Side-chain replacements in an antibody Fv against a zinc-binding protein

The target was a zinc-binding protein, or possibly one domain of it, with this sequence: MTTRSNLPLVYSCSGCSSAAQLANHLALRLDRAGLAEMSCIAGIGGDVPALVATARKAARAGRPVLAIDGCALACARACLHQRGLAPTEHVQLAEDGVRKSYHADFDPAQADRLYDRLAHRIAQLGPVSPEPSSVPGAPTRRTAPG

The starting antibody Fv had these heavy-chain (HC) and light-chain (LC) variable domains: VH: QVQLQESGPGLVKPSETLSLTCTVSGFSVSKAIWHWVRQAPGKGLEWLGVIIGKGRTNYNTPFTSRLTISVDTSKNQFSLKLSSVTAADTAVYYCALSEVERGWHWGQGTLVTVSS VL: EIVLTQSPDFQSVTPKEKVTITCRASQSVNASLHWYQQKPDQSPKLLIKHASELASGIPSRFSGSGSGTDFTLTINSLEAEDAATYYCQQRRKLQTTFGQGTKLEIK

The two are predicted to dock like this:
Amino acid sequence: MTTRSNLPLVYSCSGCSSAAQLANHLALRLDRAGLAEMSCIAGIGGDVPALVATARKAARAGRPVLAIDGCALACARACLHQRGLAPTEHVQLAEDGVRKSYHADFDPAQADRLYDRLAHRIAQLGPVSPEPSSVPGAPTRRTAPG
Amino acid sequence: QVQLQESGPGLVKPSETLSLTCTVSGFSVSKAIWHWVRQAPGKGLEWLGVIIGKGRTNYNTPFTSRLTISVDTSKNQFSLKLSSVTAADTAVYYCALSEVERGWHWGQGTLVTVSS
Amino acid sequence: EIVLTQSPDFQSVTPKEKVTITCRASQSVNASLHWYQQKPDQSPKLLIKHASELASGIPSRFSGSGSGTDFTLTINSLEAEDAATYYCQQRRKLQTTFGQGTKLEIK
């Protein structure tokens, strides 16, 4: 039986550049293909309780989380980091040859090739151990030290 | 380097369950996208379904009530079961790996005949 | 379901000729369209990926073009070994589909 809770979570940055629009496009394609469940990065950034809870539950359960950013600013990753979370896998499209263009759309052929790669990469993601946050005598994390 | 080999009975009686196994070498079955496709004699390719990683499946609509695809990570295999078969299910059955650079990597195929 | 319709179903061709096979999709698949060659008793072999990208190890006489709903596979100087059945495949959706096939025979 396949359920949505068994799928990796995916987040994308947003913005007006071709690279940001491509990041969002790729996340949507993964979601529509049933390879991931796309969740709302704006809810993470805005500290919206239900959306942050979704991400925290994923981290506790070892559910994979993919973050797709269009450029080096890494806004989607930064939103997750603001909530004390980290993605299982982070993709920065500039490192995959994507040029950032303002006031222009992304290249559909490039998008299809990147989607194919991401679909295969996300199939390689399995459940991960929760990030260790309890090191004896380590007060820098939000969980109790072990 | 990756090799896929279908195995299973070549003859299945009507109304019984067709069961095939794809044995994978050179790659972990739990870390990829795996397909089953069939080809009836003289006909085209028909996609049956996919299993992703350890068990997420998506089946072609006509087969959703009869088809099960599963993975056995300890044996590095994935399998197909098609229940309530008829002569229309006679075909060469292929397993395939979805791959980025080479497209799908296909097994050699195995003929399954459904006959009394 | 995205239906792919190939044309022609069958073509008898002379060596060295240019051969054109078309594939039309019932809805846009952007560039998520791939071409395969299948010889008797063999599994399909990828020729063209993403509408126009030549697969590794495929002779340059093969080329592909198109986007959206209309696609073309071209063989620019047919060789005897190219006698086979050719299929298009869309991978725009997880439920992938294949065209009905185009059989090429040598005169």

The site was largely helical. In the starting model, the heavy chain lay against the target helix bearing Asp116, Arg117, His120, Ala123 and Gln124. The light chain met Ala109, Asp112 and Arg113, along with Arg29 on another helix. Antibody residues carry HC or LC throughout, and unprefixed residues belong to the target. Numbering is sequential along each chain.

All structures and binding effects here were computed, and would need to be confirmed by experiment. Each variant was built on the best design so far, called the current lead, and compared with it.

LC Asn30Tyr, in CDR-L1, drew a prediction of worse binding than the starting design. The asparagine had only grazed Asp112, so there was little contact to lose. The variant could not be placed reliably on the target, which left the decline unexplained, and it was set aside.

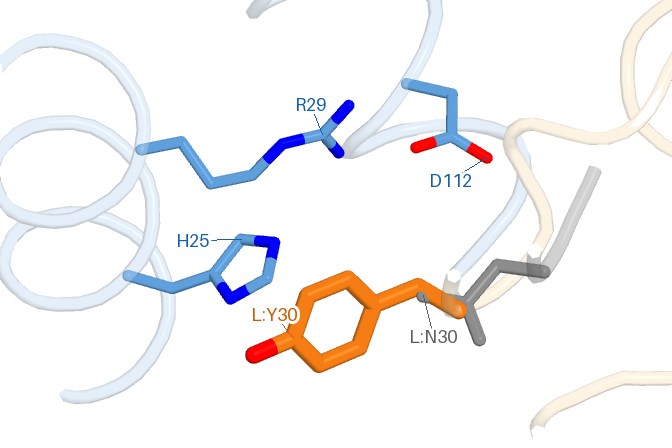
LC Asn30Tyr is shown with the old side chain in gray, the new one in orange, and target His25, Arg29 and Asp112 in blue. Throughout, dashed lines are the polar contacts of just the one model drawn; the text goes by what most predictions agree on, which may be fewer bonds.

Following HC Ile33Phe, in CDR-H1, predicted affinity decreased. The isoleucine had rested against His120 and Ala123. A larger, rigid ring may have been hard to fit against that helix, although the variant's binding geometry was too uncertain to show this. The starting design remained the current lead.

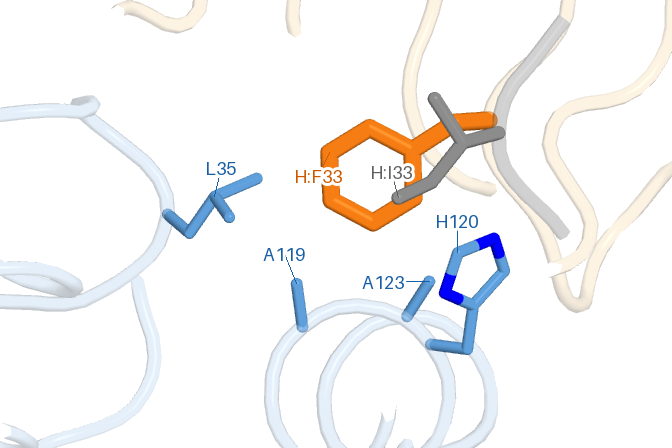
HC Ile33Phe is laid onto the earlier design's pose, with target Leu35, Ala119, His120 and Ala123.

HC Arg56Ile, in CDR-H2, left the modelled hold on the target tighter. The arginine had lain against Thr2, whereas the isoleucine met Leu7, another loop residue. A branched hydrocarbon beside a leucine can bury nonpolar surface without the cost of drawing a charge out of water, which plausibly helped. Elsewhere, LC Asn30 gained contact with Pro108, while HC Ser98 lost its packing against His120 and HC Val100 its packing against Asp116. This variant became the current lead.

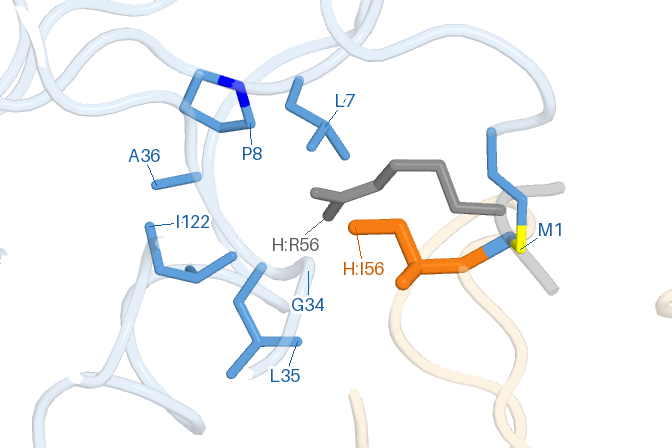
HC Arg56Ile is shown with nearby target residues, including Leu7, Pro8, Leu35 and Ile122.

For HC Glu101Asp, in CDR-H3, the computed call was better binding. The glutamate had formed a salt bridge with Arg117, and the aspartate paired with both Arg113 and Arg117, which lie a helical turn apart. Since the charge was unchanged, the shorter side chain probably held its carboxylate in a better place between the arginines. The replacement was carried forward with HC Arg56Ile.

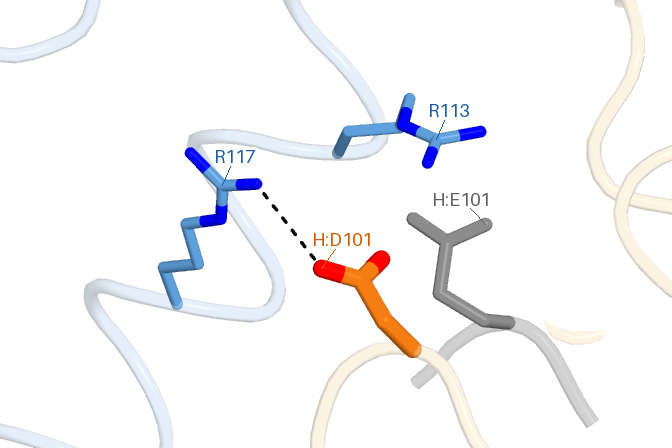
HC Glu101Asp is shown with target Arg113 and Arg117.

After HC Glu99Pro/LC Ser32Lys, predicted affinity fell sharply. HC Glu99, in CDR-H3, had only brushed Asp116 and His120, while LC Ser32, in CDR-L1, had hydrogen-bonded to Asp112. No dependable model of the new complex emerged. Proline could have distorted the loop backbone, and lysine, despite its complementary charge, could have been too long for the serine's place. The loss could not be assigned to either, and neither was kept.

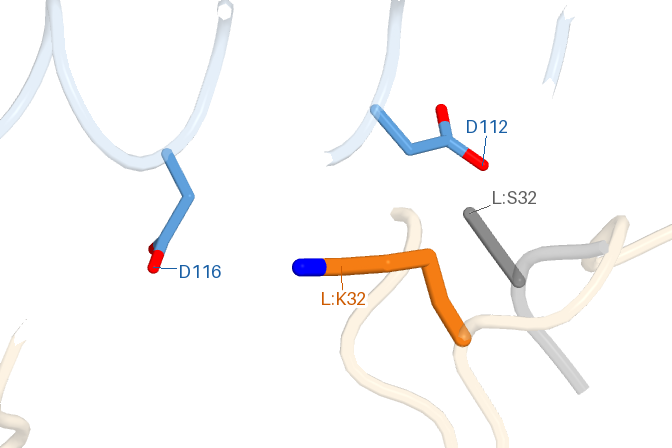
LC Ser32Lys is shown with target Asp112 and Asp116.

HC Gly53Lys, in CDR-H2, made the expected hold far looser and was discarded. The glycine had sat just within reach of Ala123. Glycine permits close approaches and backbone turns that other residues do not, so lysine may have crowded the helix or strained the loop. Without a trustworthy pose for the variant, both ideas remained conjecture.

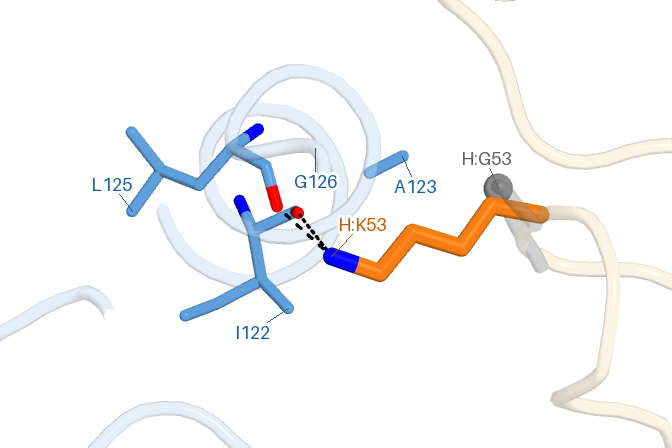
HC Gly53Lys is shown with target Ile122, Ala123, Leu125 and Gly126.

The prediction for HC Asp101Trp was far worse binding. Tryptophan removed the charge that had paired with Arg113 and Arg117 and put a bulky ring in its place. Its own contacts could not be established, but losing the salt bridges was a likely cause. The aspartate stayed.

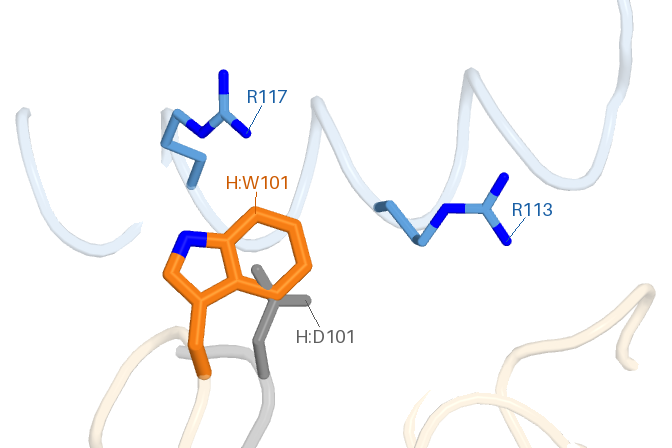
HC Asp101Trp is shown with target Arg113 and Arg117.

With HC Phe27Trp, in CDR-H1, computed affinity was roughly maintained. The phenylalanine had skimmed Gly146 at the end of the target chain, and the tryptophan found no lasting partner. HC Lys31 gained a hydrogen bond to the backbone of Gln124, without evident net benefit. The position seemed too peripheral for the choice of ring to matter, and the current lead was unchanged.

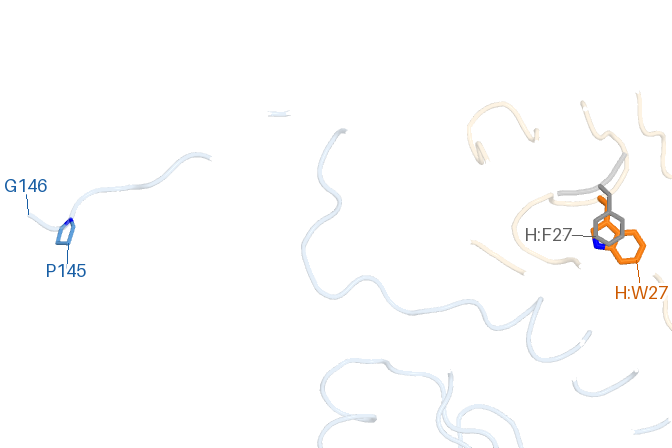
HC Phe27Trp is shown with target Pro145 and Gly146.

HC Glu99Leu left the predicted hold about as it was, and was not adopted. Like the glutamate, the leucine made only glancing contact with Asp116 and His120, suggesting that the charge here counted for little. Tolerance of leucine did not clear the earlier proline, however, because proline also constrains the backbone.

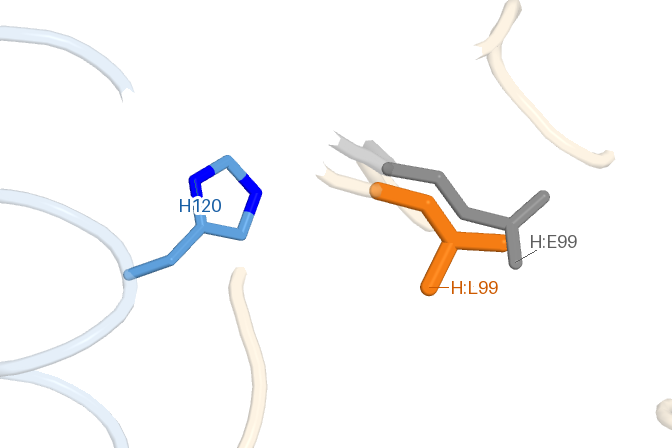
HC Glu99Leu is shown with target His120.

HC Ile33Phe was tried again, now alongside HC Ile56 and HC Asp101, and the computed verdict was far worse binding. In this lead the isoleucine sat against Ala119 and His120. The variant again lacked a reliable placement, so a poor fit of the ring was only a possible explanation. The isoleucine was retained.

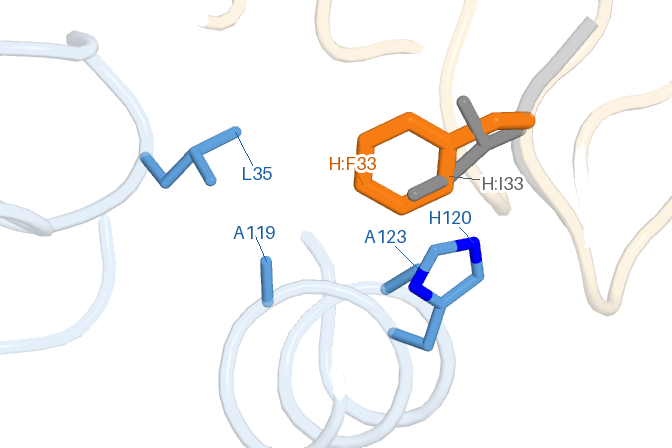
HC Ile33Phe is shown with target Leu35, Ala119, His120 and Ala123.

Following HC Lys31Asp/HC Asp101Glu, expected affinity dropped steeply, and the pose was uncertain. The first replacement reversed the charge of a CDR-H1 residue that had leaned on Gln124. The second restored the longer acid already found less favorable beside Arg113 and Arg117. That reversal probably contributed, but HC Lys31Asp was never tested alone. The pair was dropped.

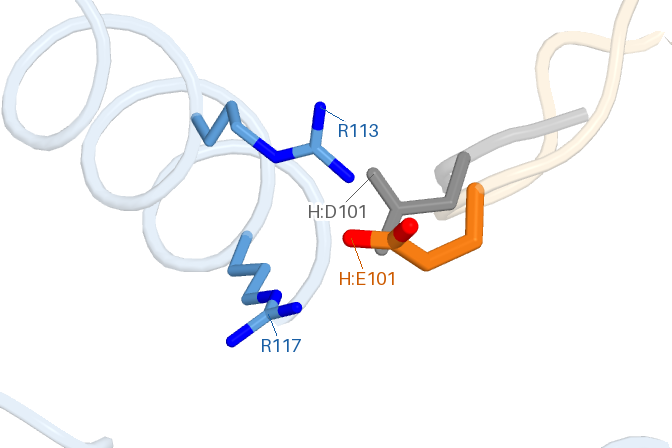
HC Asp101Glu is laid onto the earlier design's pose, with target Arg113 and Arg117.

LC Arg92Tyr, in CDR-L3, tightened the modelled hold. The arginine had made a salt bridge with Asp112, but had also brought its positive charge close to Arg29. The tyrosine preserved the backbone hydrogen bond to Arg29 and lay against both Arg29 and Asp112. Relief of the repulsion, together with the ring's broad packing surface, apparently outweighed the lost salt bridge. The replacement joined the current lead.

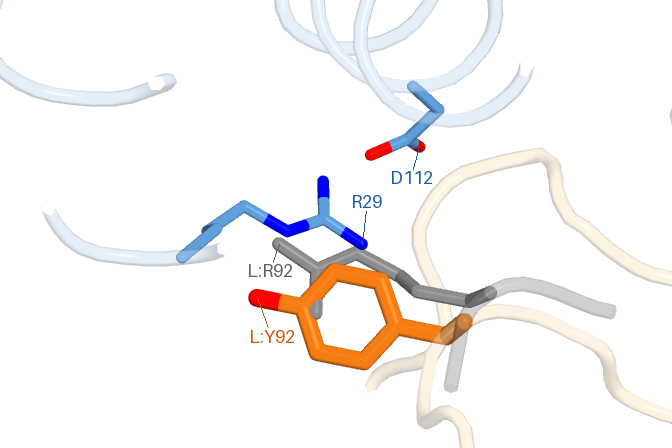
LC Arg92Tyr is shown with target Arg29 and Asp112.

On this new lead, HC Ile33Phe drew a call of far worse predicted binding. The ring kept the isoleucine's contacts with Ala119 and His120 and added Leu35 and Ala123, and LC Ala31 gained a backbone hydrogen bond to Asp112. However, HC Asp101 now lay near the like charge of Asp116, and LC Tyr92 lost its contact with Asp112. Those costs may have exceeded the value of the broader local packing. The variant was set aside.

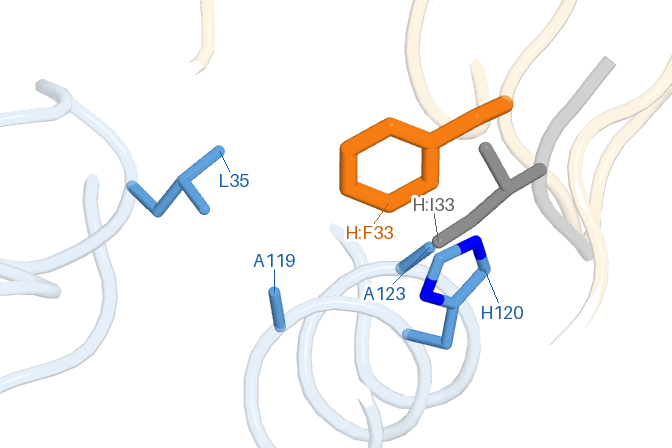
HC Ile33Phe is drawn among target Leu35, Ala119, His120 and Ala123.

After HC Ala32Val/HC Asp101Lys, computed affinity decreased. The valine, in CDR-H1, was as marginal a neighbor of Ala123 as the alanine had been. The lysine gave up the aspartate's salt bridge, which in this lead involved Arg117 only, and made no stable contact. The antibody also shifted: LC Ala31 gained packing with Ala109 and a backbone hydrogen bond to Asp112, while HC Lys31 left Gln124 and LC Tyr92 left Asp112. Charge reversal near the target's arginines was a plausible cause, though the valine's effect was not separated from it. Neither replacement was kept.

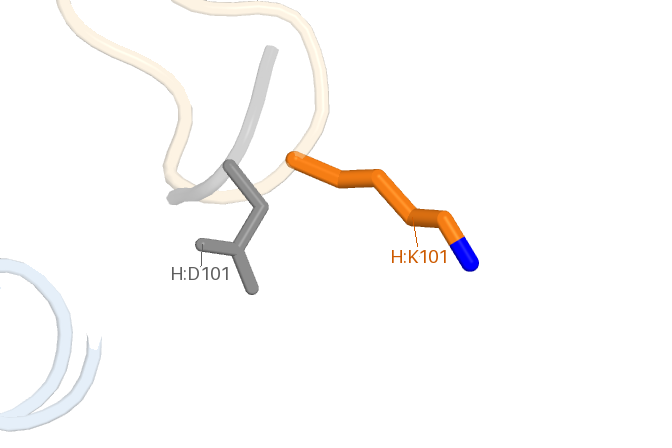
HC Asp101Lys is shown with the old binder laid onto the new pose and no target residue close enough to be drawn.

HC Ile33Phe/LC Asn30Tyr left the predicted hold tighter than that of the current lead. The phenylalanine again reached Leu35 and Ala123 as well as Ala119 and His120. LC Asn30 had been touching and hydrogen-bonding to Asp112, whereas the tyrosine settled against the rings of His25 and Phe106. The pose shifted, taking HC Ile56 from Leu7 to Pro127 and bringing LC Ala31 against Pro108 and Ala109. The contacts of HC Lys31 with Gln124 and LC Tyr92 with Asp112 were lost. Both replacements were carried forward.

Each had been unfavorable alone. Because HC Ile33Phe had fared badly on this same lead while touching the same residues, the tyrosine seemed to make the difference, perhaps by supporting a pose that accommodated both rings. LC Asn30Tyr had been tried alone only on the starting design, so whether it needed the phenylalanine remained open.

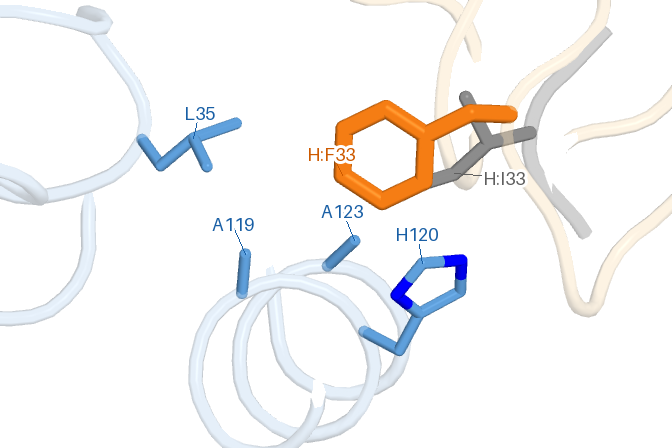
HC Ile33Phe is shown with the old binder laid onto the new pose, beside target Leu35, Ala119, His120 and Ala123.

For HC Phe33Arg, the prediction was far worse binding. In place of the ring's packing across Leu35, Ala119, His120 and Ala123, the arginine only grazed Asp116 and Ala119. The pose moved, and HC Ser98 lost its backbone hydrogen bond to His120. A flexible, charged side chain appeared ill suited to this largely nonpolar patch, even with an acid nearby. The phenylalanine stayed.

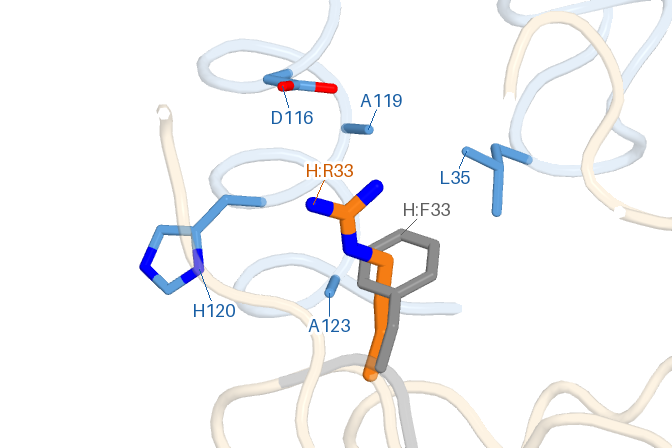
HC Phe33Arg is shown with target Leu35, Asp116, Ala119, His120 and Ala123.

Following HC Lys54Asn, in CDR-H2, predicted affinity was essentially maintained. The lysine had had no consistent partner, whereas the asparagine rested on Ala123, and HC Ile56 regained contact with Leu7. These added contacts brought no clear advantage, and the replacement was not adopted.

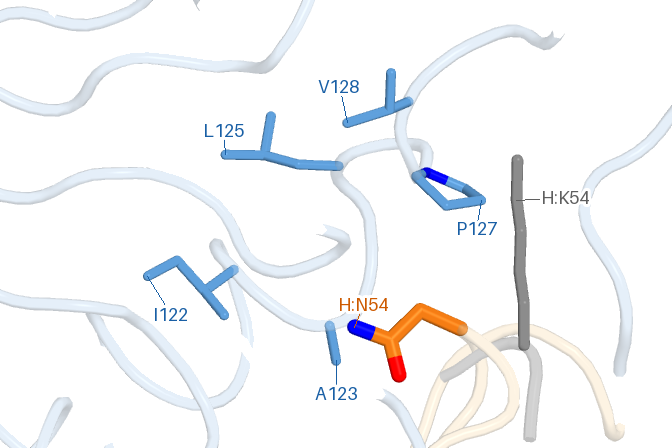
HC Lys54Asn is shown with target Ile122, Ala123, Leu125, Pro127 and Val128.

The best design overall carried HC Ile33Phe/HC Arg56Ile/HC Glu101Asp/LC Asn30Tyr/LC Arg92Tyr. It was predicted to bind far better than the starting design, and its interface was modelled with confidence.

Its sequences were: VH: QVQLQESGPGLVKPSETLSLTCTVSGFSVSKAFWHWVRQAPGKGLEWLGVIIGKGITNYNTPFTSRLTISVDTSKNQFSLKLSSVTAADTAVYYCALSEVDRGWHWGQGTLVTVSS VL: EIVLTQSPDFQSVTPKEKVTITCRASQSVYASLHWYQQKPDQSPKLLIKHASELASGIPSRFSGSGSGTDFTLTINSLEAEDAATYYCQQRYKLQTTFGQGTKLEIK

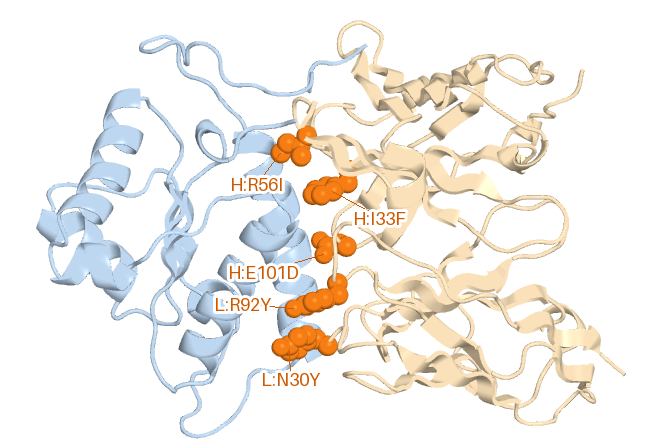
The whole final complex is shown with the target in pale blue, the antibody in pale orange and the side chains that differ from the start as orange spheres.

In the heavy chain, the predictions favored nonpolar packing beside a well-placed acid. HC Phe33 covered Leu35, Ala119, His120 and Ala123, though it improved on isoleucine only when introduced with LC Tyr30. Branched side chains surrounded it, with HC Ile52 on Leu35, HC Ile56 on Pro127, and HC Val100 on Arg117 and His120. HC Ser98 added a backbone hydrogen bond to His120, and the short acid HC Asp101 paired with Arg117.

In the light chain, they favored uncharged aromatic rings, with LC Tyr30 against His25 and Phe106 and LC Tyr92 against Arg29, which also took backbone hydrogen bonds from LC Arg91 and LC Tyr92. The polar LC Ser32 and LC His50 hydrogen-bonded to Asp112, and LC Glu53 formed a salt bridge with Arg113. LC Ala31 fitted against Pro108 and Ala109, and LC Leu94 against Ala33.

The predictions argued against arginine at HC 33, HC 56 or LC 92, lysine in place of HC Gly53, and a longer or bulkier substitute for HC Asp101. HC Glu99Pro/LC Ser32Lys was unfavorable as a pair, while the single replacements at HC 27, HC 54 and HC 99 made little difference. Added contacts did not by themselves improve predicted binding, so each side chain was best judged together with the pose and the rest of the interface.